# Redesigning an antibody against hydroxyisourate hydrolase

The target was hydroxyisourate hydrolase from Rhodobacterales, or possibly one domain of it: MESKTIRFSIHILDGTTGEHAGGVPVELHRVGAHGGREFLSHCVTDTGGRAAVELPACTRLDVVIQSGARFAGNAPAAVTTQAVTLHVALPDGARGVHLPTVIAPNCSSLCWLEAGT

The starting binder was an antibody Fv, made of heavy-chain and light-chain variable domains: VH: QVQLVQSGAEVKKPGASVKVSCKASGYTSTYILFHWVRQAPGQGLEWMGTIMLNGVLINYAQKFQGRVSMTRDTSTSTVYMELSSLRYEDTAVYYCARDSPVYDEERGVIRLIPLGYWGQGTLVTVSS VL: QSVLTQPASVSGSPGQSITISCTGTSSDVGSLNNVSWYQQHPGKAPKLMIYEVSKRASGVSSRFSGSKSGNTASLTISGLQAEDEADYYCFSLLGFSRAVFGGGTKLTVL

In silico complex, binder last:
């Protein structure tokens, strides 16, 4: 069986400071037809707010960004966004995807970028 | 070289708590995951949970929810595991272990080597 | 709850090759390349031997190799030596909140 892999990369900025968000845990899960999650990969952003991993082929993906703990500090009640989950369908033939992201205590902004079409 | 040095053996009575420390020497990123693993006499290895040194992530195996607490001191690169309401069955060697990231230059991705470094183990004996 | 199944014991003679199996599911072994193997001598901490199914850790003899077929990962030790007598554990890390060891295999060198 030939396996194709997809390079997933992410770049996270801290929306409260404008700086790179290092140390942010990210999980990636395959999502089945009935919504079941199957673990695929995980990573932690580096000091430049970046991480990249190889994914096995899949058609539906959940990207789970564990953002809330970064902002909890001394004021946990001010943090309403605990994690950000992006559910995407991967088009046939995708070879690389990139997820630029801004995280903050109460909001997030994400773009899903594809390459290699 | 990374080394993980754990605190010494403990003897505790049932119902007490124990806190085991694990200090990493050498270069250690605060984004690195540490794990606690125990081994009862004559038994296999049992994963207890994970803590990131920067404190952003702490997760416990379901079996230990409510009895285990993992903490860290980032300034000394030290992680701790505290197990409360001890039972005779908690008699075991308790290990800390650390993941190691490596950069795969050919593929442009970070690979994780799980439990790449281990502490020497801490024997905790629960007896009356 | 995920469980990785290993044989309780295996044995071999010096110079032979032996294989230790680790059977899981598609979700913890078959679809992933995340299985690692640890060697443990009596009274000692485990030592990483193989990661990502087939990659040897630094300083590990080339006599140790890993592979996977379907939902079964395998550790193969060629040229068996007396010091290889130990317990061997497979392990699968499934993100930040889930991890599972195999039950362990005692290798006896006859």
């Amino acid at each position: 069986m030939e396996s194709k892999t997809i390079r997933f990369s992410i770049h996270i900025l801290d929306g409260t400071t404008g700086e790179h968000a290092g140390g942010v845990p990210v999980e990636l899960h395959r999502v089945g037809a009935h919504g079941g999650r199957e673990f695929l990969s995980h990573c932690v952003t580096d000091t430049g707010g970046r991480a990249a991993v190889e994914l096995p082929a899949c058609t539906r993906l959940d990207v789970v960004i564990q953002s809330g703990a970064r902002f909890a500090g001394n004021a946990p009640a001010a943090v309403t966004t605990q994690a950000v989950t992006l559910h995407v369908a991967l088009p046939d033939g995708a070879r690389g995807v990139h997820l630029p992201t801004v995280i903050a205590p109460n909001c997030s902004s994400l773009c899903w970028l594809e390459a290699g079409t | 070289q990374v080394q993980l040095v754990q605190s010494g053996a403990e003897v505790k009575k049932p119902g007490a708590s124990v806190k085991v420390s694990c200090k990493a020497s050498g270069y250690t990123s605060t984004y690195i995951l540490f794990h606690w693993v125990r081994q009862a006499p004559g038994q296999g290895l049992e994963w207890m949970g994970t803590i990131m040194l920067n404190g952003v992530l702490i997760n416990y195996a379901q079996k230990f929810q409510g009895r285990v607490s993992m903490t860290r001191d980032t300034s000394t690169s030290t992680v701790y595991m505290e197990l409360s309401s001890l039972r005779y069955e908690d008699t075991a060697v308790y290990y800390c272990a650390r993941d190691s990231p490596v950069y795969d230059e050919e593929r442009g991705v970070i690979r994780l080597i799980p439990l790449g470094y281990w502490g020497q183990g801490t024997l905790v004996t629960v007896s009356s | 709850q995920s469980v990785l199944t290993q044989p309780a014991s295996v044995s071999g003679s010096p110079g032979q090759s032996i294989t230790i199996s680790c059977t899981g599911t598609s979700s913890d072994v078959g679809s992933l390349n995340n299985v690692s193997w640890y060697q443990q001598h009596p009274g000692k901490a485990p030592k990483l031997m193989i990661y990502e199914v087939s990659k040897r850790a630094s300083g590990v003899s080339s006599r140790f190799s890993g592979s996977k077929s379907g939902n079964t990962a395998s550790l193969t030790i060629s040229g068996l030596q007396a010091e290889d007598e130990a317990d061997y554990y497979c392990f699968s890390l499934l993100g930040f909140s889930r991890a599972v060891f195999g039950g362990g295999t005692k290798l006896t060198v006859l």

Nothing was measured at the bench; every structure and outcome here was computed. Residues are numbered sequentially along each chain, not by an antibody scheme.

The site lay mostly on the target's β-strands. The third heavy-chain loop, CDR-H3, ran alongside target Ala52 to Glu54, while heavy-chain Tyr31 rested on target Gly22, Gly23, Asp46 and Thr47. Light-chain Phe96 covered a patch around target Pro25, His42 and Val44, and CDR-L1 met target Glu38 to Leu40. This design served as the first lead.

## 1. Heavy-chain Val109

Per the model, changing heavy-chain valine 109 to lysine probably lowered affinity sharply. Val109, in CDR-H3, had nestled against target Ala52, Val53 and Glu54, and the variant could not be placed reliably. Despite the nearby glutamate, a long, charged side chain may have been a poor substitute for a compact one suited to strands.

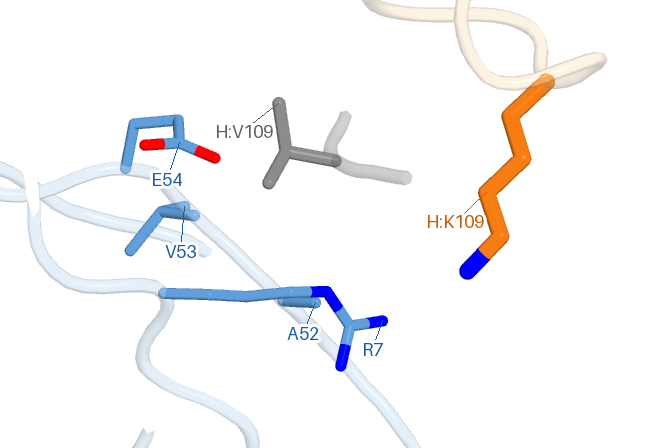
Heavy-chain valine 109 to lysine, laid onto the earlier pose near target Arg7 and Ala52 to Glu54, with the old side chain gray, the new one orange and target residues blue. In every panel, a dashed line is a polar contact in that particular model; the text goes by what most predictions agree on, which may be fewer bonds.

## 2. Heavy-chain Tyr31 and Met52, light-chain Ser27

Heavy-chain tyrosine 31 to histidine and methionine 52 to glycine, with light-chain serine 27 to asparagine, were predicted to make a far poorer binder than the current lead. The original residues had touched the target's Gly22 patch, Val44 and Glu38, respectively. No dependable pose emerged. Lost packing surface was a plausible cause, though no single mutation could be blamed.

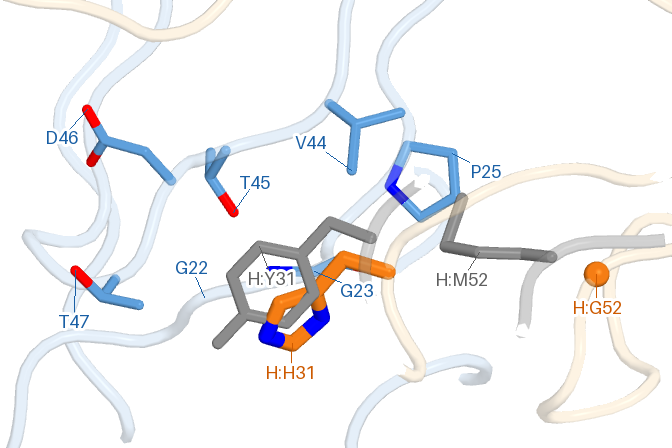
Heavy-chain tyrosine 31 to histidine and methionine 52 to glycine, near target Gly22, Gly23, Pro25 and Val44 to Thr47.

## 3. Heavy-chain Tyr31 and Leu112, light-chain Ser97

The variant with heavy-chain tyrosine 31 to aspartate and leucine 112 to phenylalanine, plus light-chain serine 97 to valine, was modelled as gripping much less tightly. Leu112 had leaned on target His42, while Ser97 only grazed target Glu27. The new arrangement was uncertain, but trading an aromatic ring for a negative charge beside target Asp46 may have contributed.

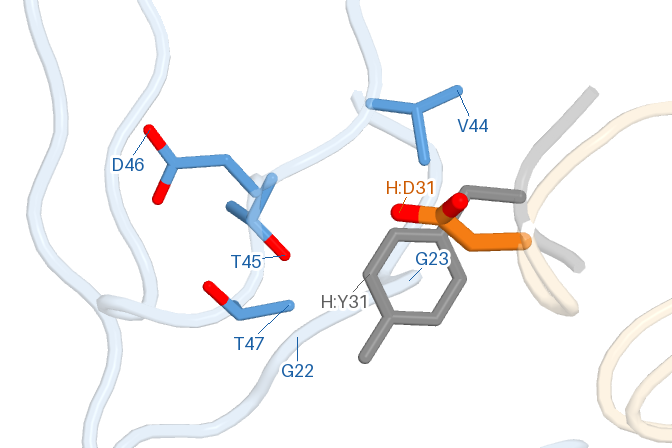
Heavy-chain tyrosine 31 to aspartate, near target Gly22, Gly23 and Val44 to Thr47.

## 4. Light-chain Leu32

According to the model, light-chain leucine 32 to lysine probably cost a great deal of affinity. The leucine had sat against target Phe39 and Leu40, and the variant found no convincing pose. Those two hydrophobic neighbours presumably offered little to a charged amine.

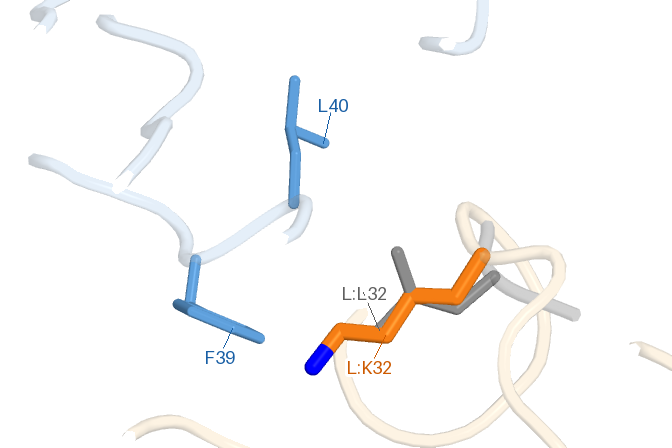
Light-chain leucine 32 to lysine, beside target Phe39 and Leu40.

## 5. Light-chain Ser27 and Phe96

Against the current lead, light-chain serine 27 to tyrosine and phenylalanine 96 to leucine were predicted to yield a poorer binder. Phe96 had spanned target Pro25, Val26, Glu27, His42 and Val44, with a backbone hydrogen bond to Glu27. Leucine kept only the packing against Glu27 and His42. Light-chain Tyr27 gave up the serine's contact with target Glu38, and light-chain Leu32 left target Phe39 and Leu40, so either mutation could have mattered.

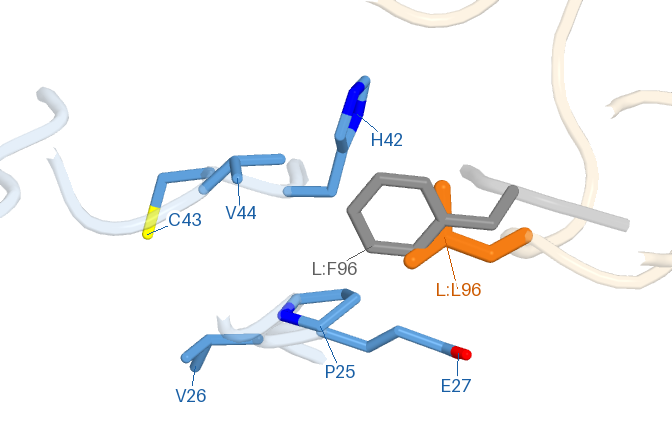
Light-chain phenylalanine 96 to leucine, near target Pro25 to Glu27 and His42 to Val44.

## 6. Heavy-chain Ile110

With heavy-chain isoleucine 110 changed to threonine, the binder was expected to grip more tightly. The backbone hydrogen bond at this position switched from target Ala52 to Asp46. Heavy-chain Val109 picked up target Arg50 and Ala51, and heavy-chain Leu112 reached target Val44. Threonine is branched like isoleucine but smaller and polar, which may have let the loop settle differently. This variant became the current lead.

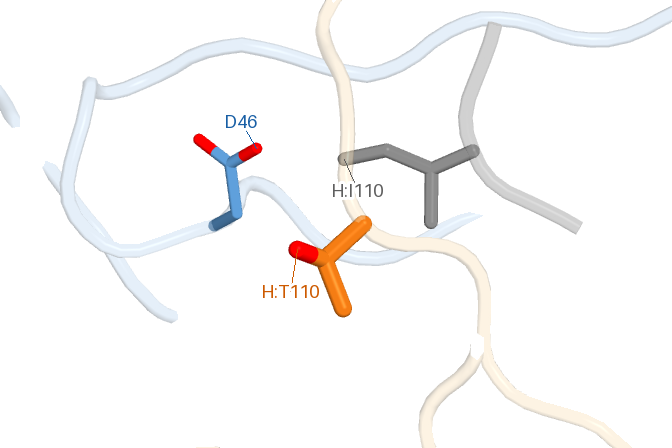
Heavy-chain isoleucine 110 to threonine near target Asp46, with the old binder laid onto the new pose.

## 7. Heavy-chain Leu33 and Val109, light-chain Gly95

Per the model, heavy-chain leucine 33 to phenylalanine and valine 109 to isoleucine, with light-chain glycine 95 to tyrosine, probably reduced affinity greatly. Val109 had lain along target Arg50 to Ala52, Leu33 had brushed target Val44, and Gly95 had skimmed target Glu27, Phe39 and His42. Every mutation added bulk, which suggested crowding, but there was no trustworthy pose to confirm it.

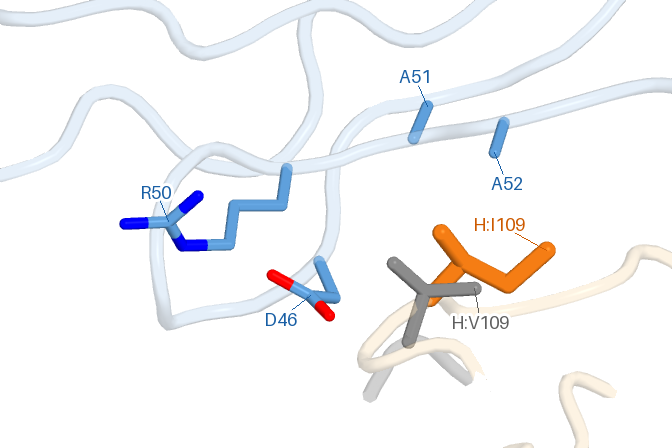
Heavy-chain valine 109 to isoleucine, near target Asp46 and Arg50 to Ala52.

## 8. Heavy-chain Gly55 and Leu112

Heavy-chain glycine 55 to arginine and leucine 112 to tyrosine were predicted to make a better binder than the current lead. Gly55 had lacked a stable partner. Arginine hydrogen-bonded to the backbone of target Gly22 and lay against target Gly23, Ala69 and Arg70, despite the last one's matching charge. Heavy-chain Val56 exchanged its contact with target Pro25 for a backbone hydrogen bond with Ala69.

Tyr112 kept the leucine's contact with target Val44. The new contacts thus clustered around the arginine, although neither mutation was tested alone. Both were carried forward.

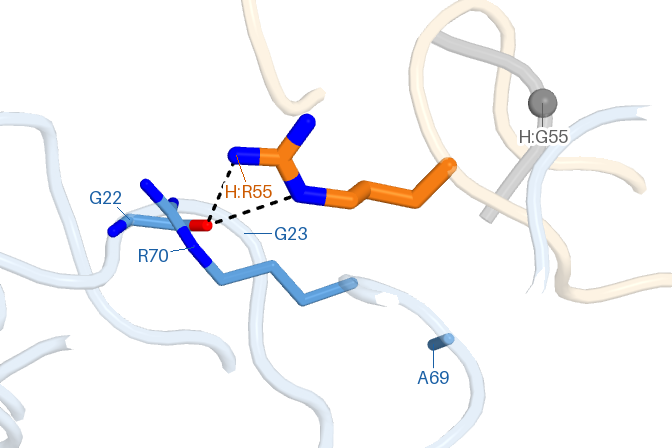
Heavy-chain glycine 55 to arginine, near target Gly22, Gly23, Ala69 and Arg70.

## 9. Heavy-chain Tyr31 and Leu57, light-chain Asn34

The variant combining heavy-chain tyrosine 31 to phenylalanine and leucine 57 to phenylalanine with light-chain asparagine 34 to proline was computed to grip more tightly. Phe31 kept the tyrosine's partners, suggesting that the hydroxyl was dispensable. Phe57 retained target Pro25 and extended to Gln66 and Ala69. Pro34 settled on target Leu40, whereas asparagine had only brushed Phe39.

The pose also shifted, bringing CDR-H3 against target Arg7 and Val53, while heavy-chain Arg55 and Val56 let go of target Ala69. Broader nonpolar packing may explain the gain, and all three mutations joined the current lead.

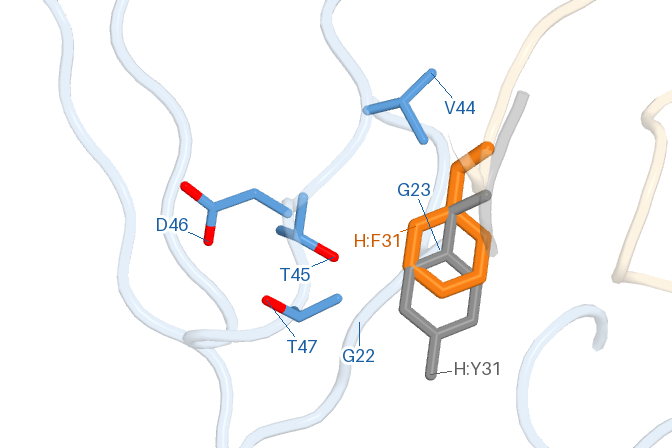
Heavy-chain tyrosine 31 to phenylalanine, near target Gly22, Gly23 and Val44 to Thr47.

## 10. Heavy-chain Tyr112

The model indicated that heavy-chain tyrosine 112 to methionine probably lowered affinity. In the current lead, tyrosine touched target His42, Cys43 and Val53 and hydrogen-bonded to the backbone of Val44. Methionine, with neither ring nor hydroxyl, made no lasting contact. The binder moved, and a new salt bridge from heavy-chain Glu106 to target Arg7 apparently did not compensate.

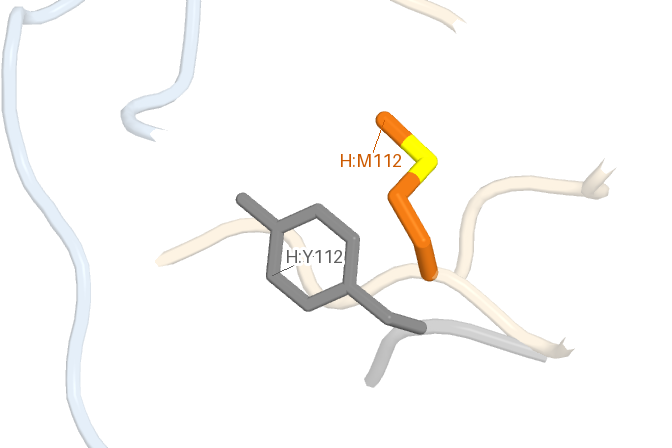
Heavy-chain tyrosine 112 to methionine, with the old binder laid onto the new pose.

## 11. Heavy-chain Asn54 and Pro101

Against the current lead, heavy-chain asparagine 54 to glutamate and proline 101 to lysine were predicted to leave binding about unchanged. Neither position engaged the target consistently before or after, which probably explained why new charges were tolerated. Neither mutation was kept.

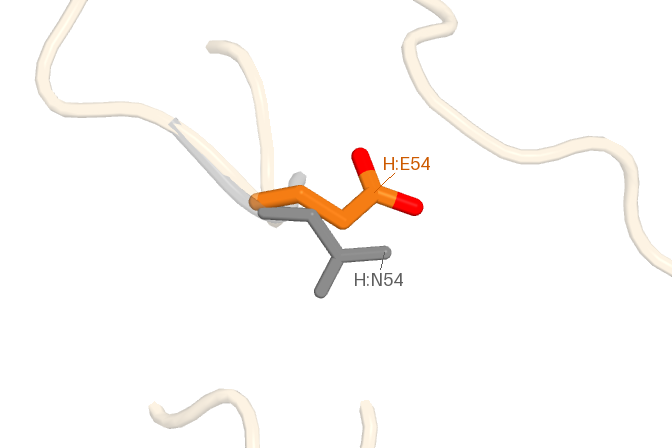
Heavy-chain asparagine 54 to glutamate, with no target residue close enough to draw.

## 12. Heavy-chain Pro101

With heavy-chain proline 101 to lysine alone, the binder was modelled as gripping about as tightly. The lysine again found no partner. Contacts between light-chain CDR-L1 and target Arg30 and Glu38 changed without evident consequence, and the current lead stayed.

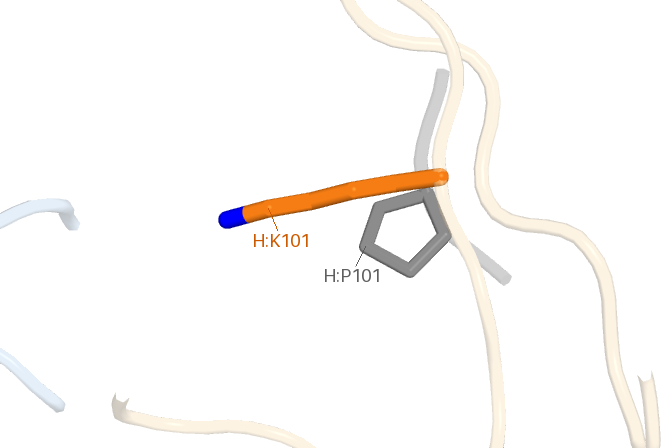
Heavy-chain proline 101 to lysine, with no target residue in drawing range.

## 13. Heavy-chain Phe57

Per the model, heavy-chain phenylalanine 57 to isoleucine probably cut affinity steeply. Isoleucine still touched target Pro25 and Ala69 but missed Gln66, which light-chain Phe96 also lost. The flat ring may have filled this patch in a way that a shorter, branched side chain could not, although the modest contact changes did not fully explain so large a drop.

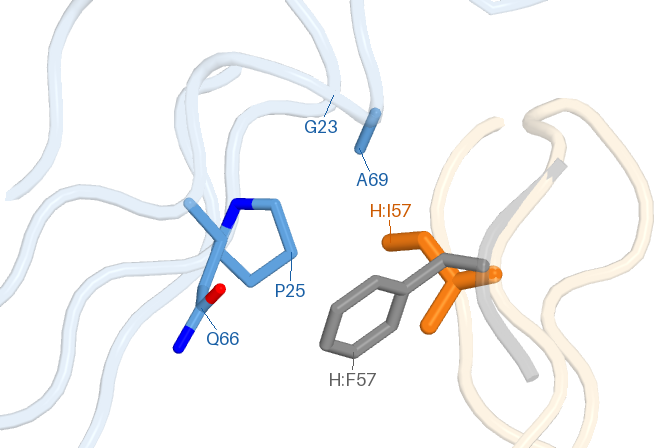
Heavy-chain phenylalanine 57 to isoleucine, near target Gly23, Pro25, Gln66 and Ala69.

## 14. Heavy-chain Ile32 and Pro101

Heavy-chain isoleucine 32 to proline and proline 101 to lysine were predicted to give a binder on a par with the current lead. Neither position held a steady target contact in either design, and even a proline next to heavy-chain Phe31 seemed tolerable. The pair was not adopted.

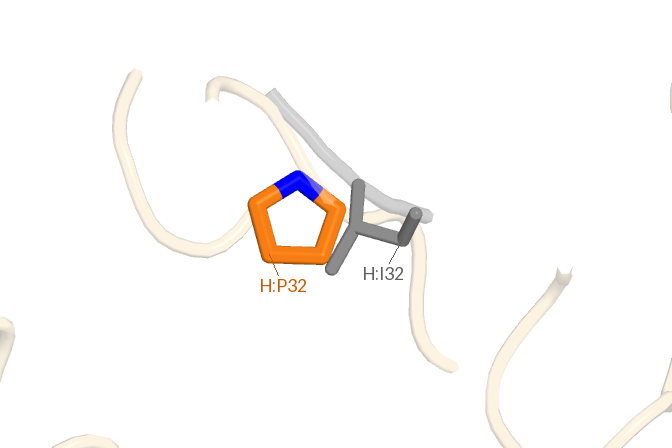
Heavy-chain isoleucine 32 to proline, with no target residue near enough to show.

## 15. Light-chain Leu94 and Gly95

The variant with light-chain leucine 94 to isoleucine and glycine 95 to methionine was expected to grip far less tightly. Both positions went from glancing contacts around target His29 and Phe39 to firm packing against Phe39. However, the binder shifted, and heavy-chain Gly108 and Val109 lost target Arg7, with Val109 also leaving Val53. Extra bulk in CDR-L3 may have gained local contact at the expense of the overall fit.

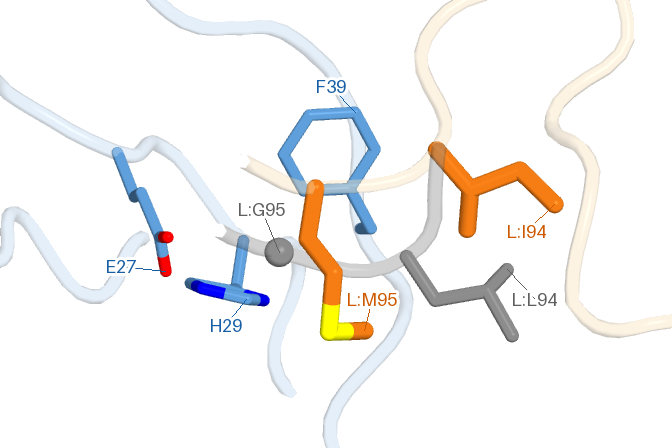
Light-chain leucine 94 to isoleucine and glycine 95 to methionine, near target Glu27, His29 and Phe39.

## The final design

The best design was variant 9, predicted to bind far better than the start: VH: QVQLVQSGAEVKKPGASVKVSCKASGYTSTFILFHWVRQAPGQGLEWMGTIMLNRVFINYAQKFQGRVSMTRDTSTSTVYMELSSLRYEDTAVYYCARDSPVYDEERGVTRYIPLGYWGQGTLVTVSS VL: QSVLTQPASVSGSPGQSITISCTGTSSDVGSLNPVSWYQQHPGKAPKLMIYEVSKRASGVSSRFSGSKSGNTASLTISGLQAEDEADYYCFSLLGFSRAVFGGGTKLTVL

It carried heavy-chain Phe31, Arg55, Phe57, Thr110 and Tyr112, plus light-chain Pro34. Its interface was modelled with confidence, and the backbone at heavy-chain position 110 was once again paired with target Ala52.

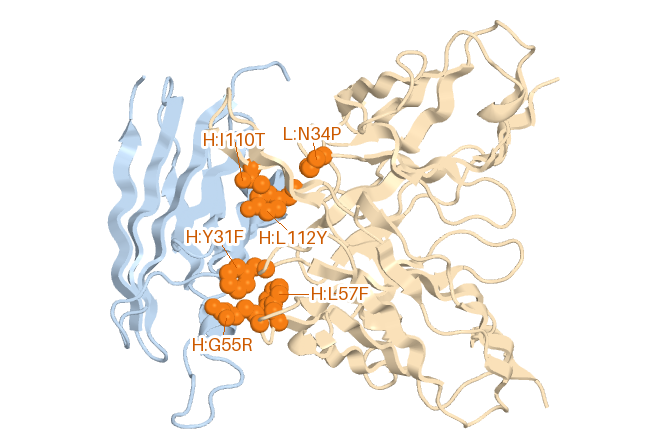
The final complex, with the target pale blue, the binder pale orange and side chains that differ from the start as orange spheres.

## What this target wants

The predictions favored aromatic rings across the site. Single mutations supported heavy-chain phenylalanine 57 over isoleucine, beside target Pro25 and Gln66, and heavy-chain tyrosine 112 over methionine, beside target His42 to Val44. Combined mutations suggested keeping six-membered rings at heavy-chain 31 and light-chain 96 too.

Along the target's Ala52 strand, they favored compact, branched residues: heavy-chain Val109 and Thr110. Near target Leu40, they favored nonpolar light-chain Leu32. Light-chain Pro34 on that same patch and heavy-chain Arg55, reaching the backbone of target Gly22, also looked useful, though neither was isolated.

The changes to avoid, by these predictions, were lysine at heavy-chain 109 or light-chain 32, loss of the interface rings and, less certainly, bulk in place of light-chain Gly95. Mutations at heavy-chain 32, 54 and 101, which never took hold of the target, offered no predicted gain.